Biochemist: Which surface of the BppU N-terminal domain-containing protein does this nanobody cover? Both chains are numbered sequentially, without antibody conventions.

Target: MAAIANLSIDQGATFNSDVTVKDANGNAFNLTGYTASAKMAKGYSSTRTRTTISCTVSGDPTTGIVTMSLTADQTNSLEEGRYVYDLEILQTSSSTITRVIEGIITVRPSVTT

Starting nanobody: QVQLVESGGGLVQPGGSLRLSCAASGFTFSNYLMTWVRQAPGKGPEWIAVILWDGEFARTDSTKGRFTISRDNAKNTLYLQMTSLKPEDTALYYCAKLEGVFDDPDYRGPGTQVTVSS

Structural biologist: It covers strands and adjoining loops where the target's hydrophobic Ile4, Tyr44, Val84 and Ile104 lie among charged Arg82, Arg99 and Glu102. All structures and binding effects here are computed, not measured.

Biochemist: Each variant is compared with the parent sequence, the best so far. What do Leu52Asn in CDR2 and Phe102Ile in CDR3 do?

Structural biologist: The variant ranks far lower, with no reliable placement. Leu52 originally meets target Ile4, Gly103 and Ile104, while Phe102 lies across a patch including Met40, Ala41 and Tyr85. Both changes probably sacrifice nonpolar packing.

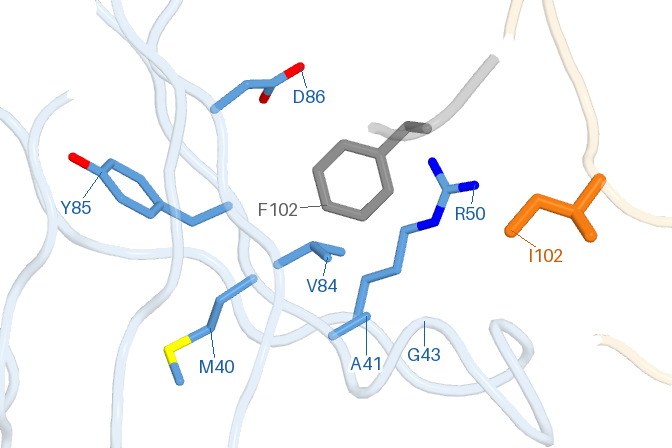
Phe102Ile overlaid on the parent pose, old side chain gray and new orange, with target residues including Met40, Ala41 and Tyr85 blue. In every panel, a dashed line is a polar contact in that particular model; a bond that most other predictions lack is treated as absent in the text.

Biochemist: And Phe57Ile in CDR2 with Gly100Glu in CDR3?

Structural biologist: Predicted binding is much weaker, and the pose uncertain. Phe57 makes a backbone hydrogen bond to target Arg82. Gly100 grazes target Arg99 and Glu102, where glutamate may meet crowding or repulsion.

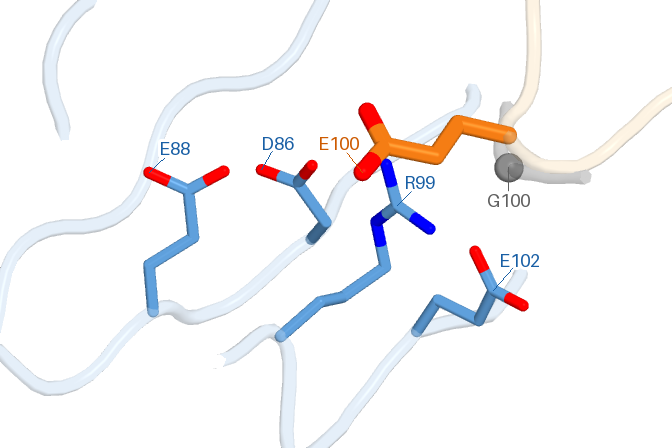
Gly100Glu overlaid on the parent pose, near target Glu88, Arg99 and Glu102.

Biochemist: What about Arg59Asp in CDR2 with Gly100Leu?

Structural biologist: That ranks lower, without a dependable pose. Arg59 has no stable target contact to lose; leucine may be too bulky for the glycine's place.

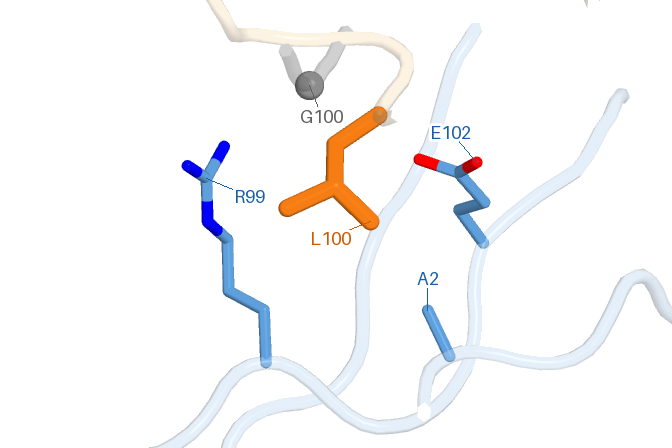
Gly100Leu with target Ala2, Arg99 and Glu102.

Biochemist: Glu56Asp in CDR2 and Val101Ser in CDR3?

Structural biologist: They are far inferior by the score, leaving the placement unclear. Shorter aspartate may strain the salt bridge to target Arg82, and serine offers less nonpolar surface to target Val84 and Tyr85.

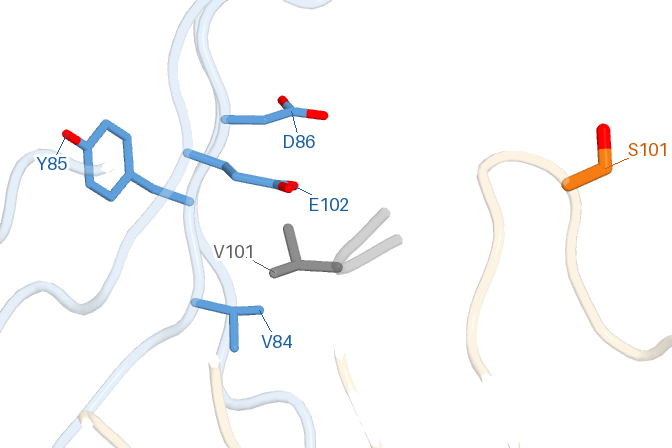
Val101Ser overlaid on the parent pose, near target Val84, Tyr85 and Glu102.

Biochemist: How do Trp53Arg and Ala58Ile, both in CDR2, fare?

Structural biologist: This variant ranks far higher and becomes the parent sequence. Tryptophan rests against target Ile4 and Glu102; arginine keeps Ile4, forms a salt bridge with Glu102, reaches Met1 and hydrogen-bonds to Ala2's backbone. Isoleucine extends alanine's contact with target Arg82 to Gly43, Tyr83 and Val84. Some neighboring contacts disappear, but charge pairing, fuller packing or both plausibly outweigh that.

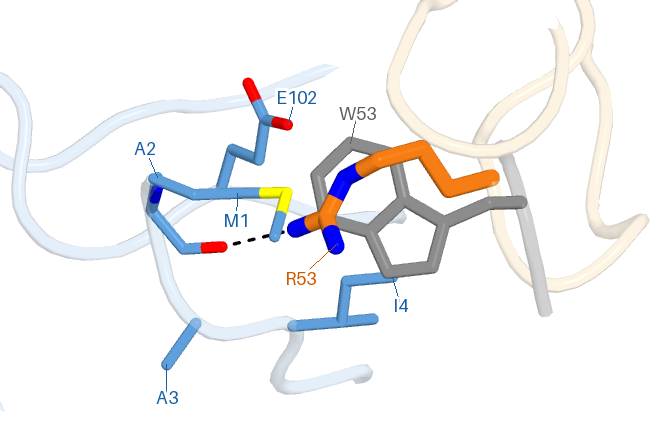
Trp53Arg with target Met1, Ala2, Ile4 and Glu102.

Biochemist: Asn31Ser in CDR1 with Pro105Ile in CDR3?

Structural biologist: The ranking is essentially unchanged, so the parent sequence stays. Asn31's contact with target Met1 and Pro105's with target Tyr44 both lapse, suggesting they are dispensable here.

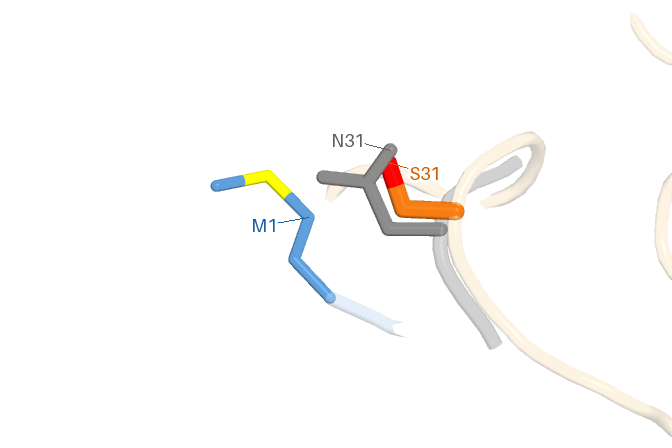
Asn31Ser with target Met1.

Biochemist: What follows from Ile58Pro and Val101Ile?

Structural biologist: Much weaker predicted binding. Proline loses target Gly43 and Tyr83, Ile101 loses target Asp86, and binder Asp54's hydrogen bond to target Asn6 disappears. Proline's constrained backbone may distort CDR2.

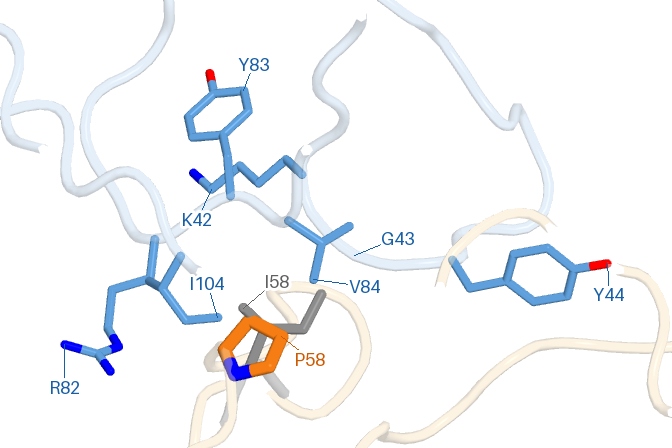
Ile58Pro with target Gly43, Arg82, Tyr83 and Val84.

Biochemist: Asn31Tyr with Asp54Trp in CDR2?

Structural biologist: The pair is computed to be strongly unfavorable. Tyr31 retains target Met1. Trp54 touches target Ile4 and Gly103 but lacks aspartate's hydrogen bond to Asn6, which extra bulk may not replace.

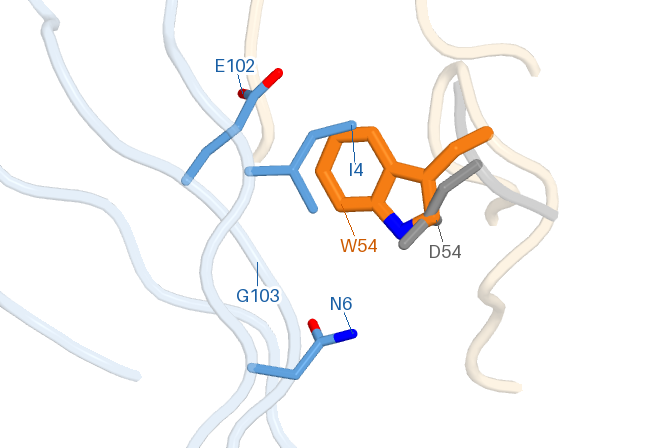
Asp54Trp with target Ile4, Asn6 and Gly103.

Biochemist: And Asp54Tyr with Ile58Asp?

Structural biologist: It ranks far lower and cannot be placed reliably. Tyrosine probably forfeits the bond to target Asn6, while aspartate would bring charge against hydrophobic target Val84.

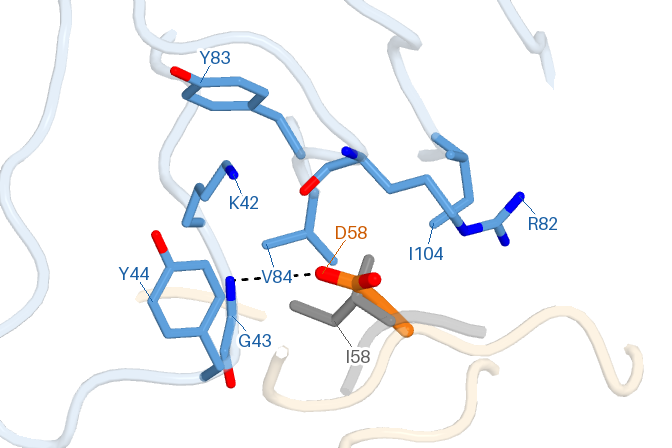
Ile58Asp with target Gly43, Arg82 and Val84.

Biochemist: Leu52Ile with Asp103Gly in CDR3?

Structural biologist: Predicted binding is weaker. Ile52 keeps target Gly103 and Ile104. The new glycine preserves the backbone hydrogen bond to target Tyr44 but loses the salt bridge to Arg99, the likelier cost.

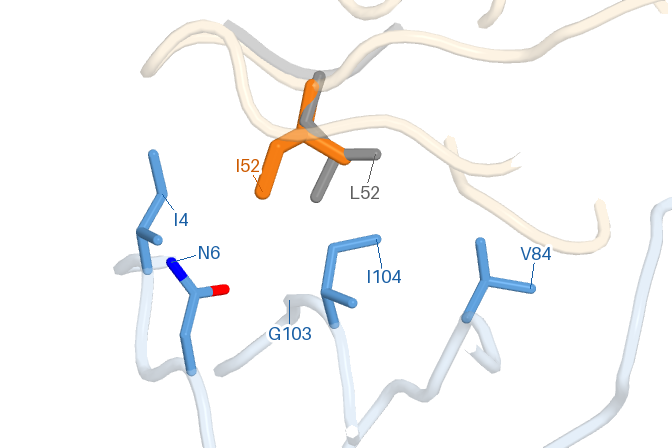
Leu52Ile with target Ile4, Gly103 and Ile104.

Biochemist: How about Asn31Asp and Gly100Ser?

Structural biologist: That is inferior by the score. Asp31 still meets target Met1, and serine contacts target Arg99 more fully than glycine does, so the contacts don't explain the drop.

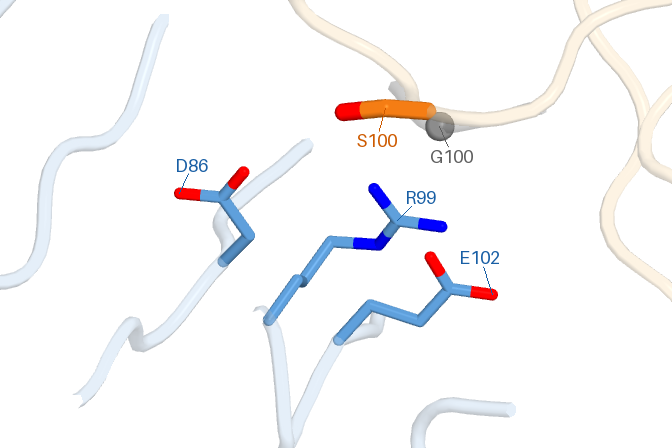
Gly100Ser with target Asp86, Arg99 and Glu102.

Biochemist: Leu52Val with Asp104Leu in CDR3?

Structural biologist: The variant ranks lower. Valine trades target Gly103 for Ile4, and Leu104 gives up aspartate's glancing contact with target Tyr44 and Arg48. Branching near the backbone may suit position 52 poorly.

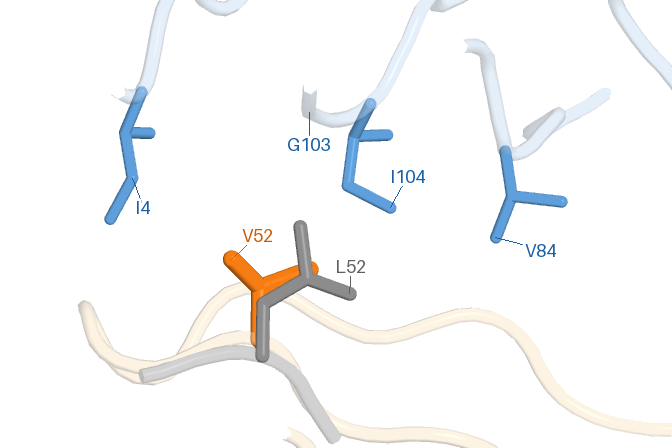
Leu52Val with target Ile4, Gly103 and Ile104.

Biochemist: What of Leu98Tyr and Gly100Glu, both in CDR3?

Structural biologist: Predicted binding is far weaker. Tyr98 keeps target Tyr44, but Glu100 approaches the like-charged target Glu88. It also presses against target Arg99, possibly displacing binder Asp103, whose salt bridge disappears.

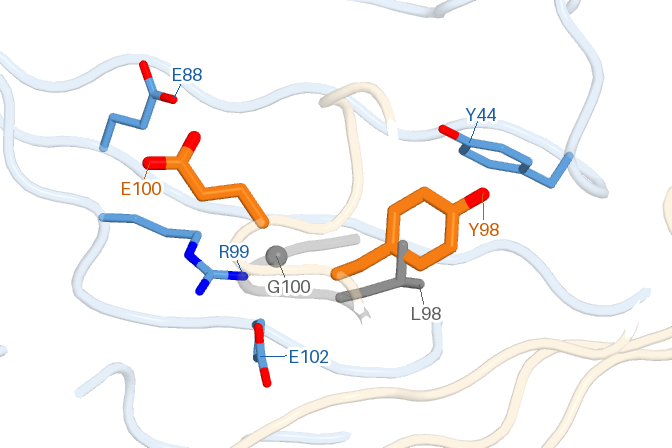
Gly100Glu and Leu98Tyr with target Tyr44, Glu88 and Arg99.

Biochemist: And Leu98Ile with Asp104Tyr?

Structural biologist: This is superior by the score and becomes the parent sequence. Ile98 keeps target Tyr44, while Tyr104 only brushes Tyr44 and, in place of Arg48, Ser46. Binder Val101 gains a backbone hydrogen bond to target Arg48 and contact with Tyr85, though some packing elsewhere goes. The benefit may come indirectly, from CDR3 settling differently.

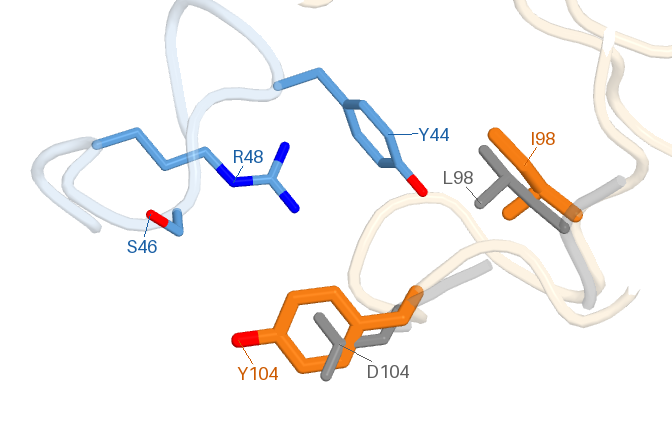
Leu98Ile and Asp104Tyr with target Tyr44, Ser46 and Arg48.

Biochemist: Asn31Asp with Ile58Asn?

Structural biologist: It ranks much lower. Asp31 keeps target Met1, and Asn58 hydrogen-bonds to the backbone of target Gly43 and Arg82, but CDR3 loses backbone bonds to target Arg48 and Tyr44. Polar contacts seem a poor substitute for isoleucine's hydrophobic bulk.

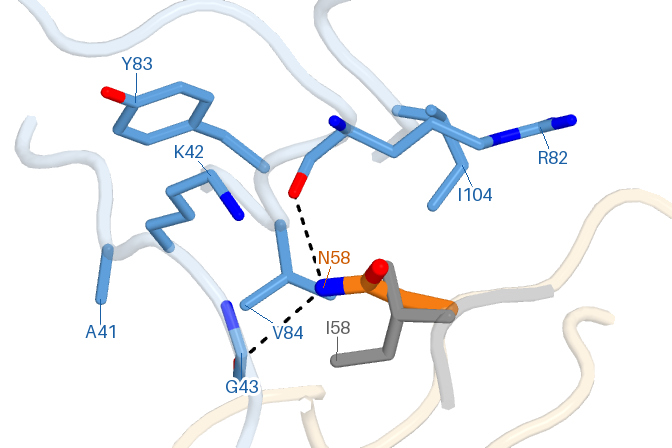
Ile58Asn with target Gly43, Arg82 and Val84.

Biochemist: What do Asn31Ser and Pro105Leu do?

Structural biologist: They are computed to be unfavorable. Serine only skims target Met1, and leucine loses proline's contact with target Tyr44. Similar losses are tolerated in the earlier parent sequence, so they hardly explain this.

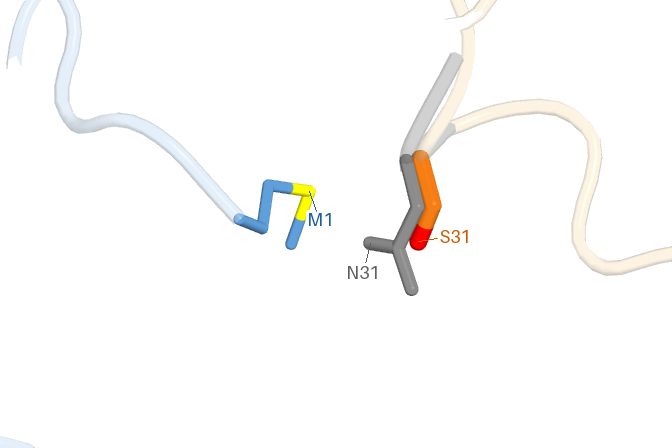
Asn31Ser beside target Met1.

Biochemist: Asn31Asp with Phe102Arg?

Structural biologist: Predicted binding weakens greatly. Contact with target Met1 fades at position 31. Arg102 keeps target Lys39 and forms a salt bridge with Glu88, but abandons the rest of phenylalanine's patch, which probably needs the ring's broad face.

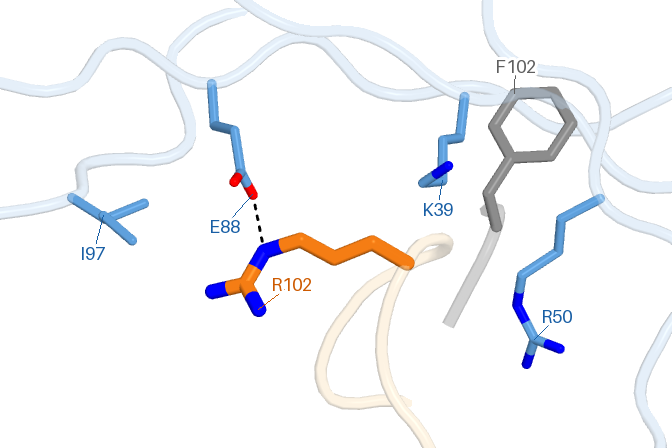
Phe102Arg near target Lys39, Arg50 and Glu88, with the parent overlaid on the new pose.

Biochemist: Glu99His and Asp103Trp, both in CDR3?

Structural biologist: Together they rank far lower. Position 99 stays peripheral. Tryptophan lies against target Lys39 and Arg50, surrendering aspartate's bonds to target Tyr44 and Arg99, which likely anchor the loop.

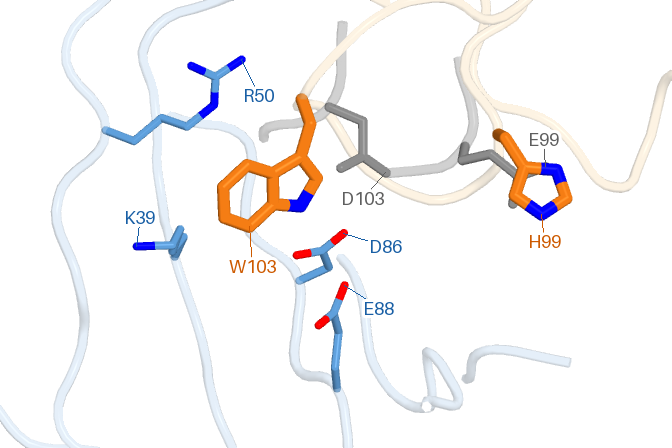
Asp103Trp and Glu99His with target Lys39 and Arg50, the parent overlaid on the new pose.

Biochemist: And Val50Arg in CDR2 with Glu99Lys?

Structural biologist: That is inferior by the score. Arg50 keeps target Tyr44, and Lys99 stays marginal. Binder Val101 gains target Glu102 but loses Arg48, and binder Ile98 loses target Tyr44, perhaps crowded out by arginine.

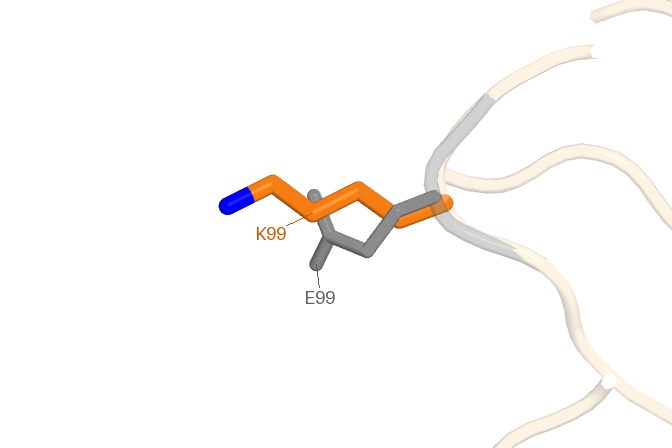
Glu99Lys, with no target residue near enough to draw.

Biochemist: Which design is best overall?

Structural biologist: The one carrying Trp53Arg, Ala58Ile, Leu98Ile and Asp104Tyr. It ranks far above the start, with a confidently predicted interface.

Its sequence: QVQLVESGGGLVQPGGSLRLSCAASGFTFSNYLMTWVRQAPGKGPEWIAVILRDGEFIRTDSTKGRFTISRDNAKNTLYLQMTSLKPEDTALYYCAKIEGVFDYPDYRGPGTQVTVSS

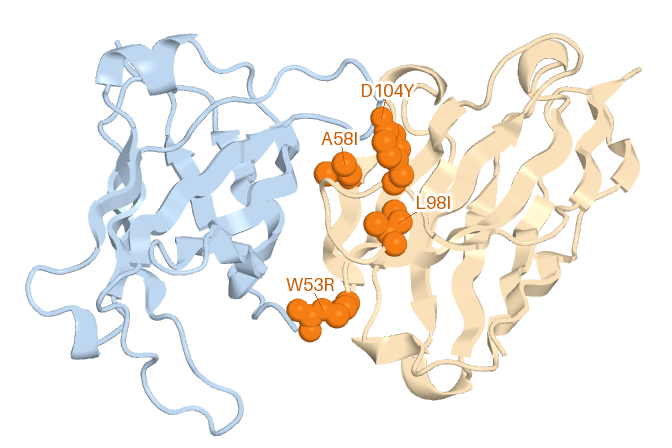
The final complex, target pale blue and binder pale orange, with side chains that differ from the start as orange spheres.

Biochemist: So what does this target want from a binder?

Structural biologist: The changes come in pairs, so individual preferences are inferences. In CDR2, the predictions favor Arg53 against target Glu102 and the N-terminus, and hydrophobic Ile58 beside target Val84. They also favor keeping Leu52 on target Ile104, Asp54 bonded to target Asn6, and Glu56 paired with target Arg82.

In CDR3, they favor tiny Gly100, nonpolar Val101 and aromatic Phe102 over the strands, and acidic Asp103 facing target Arg99, with Ile98 and Tyr104 together near target Tyr44. They disfavor polar residues or proline at binder position 58, aromatics at 54, any tested side chain at 100, and trading Phe102's broad packing for a salt bridge.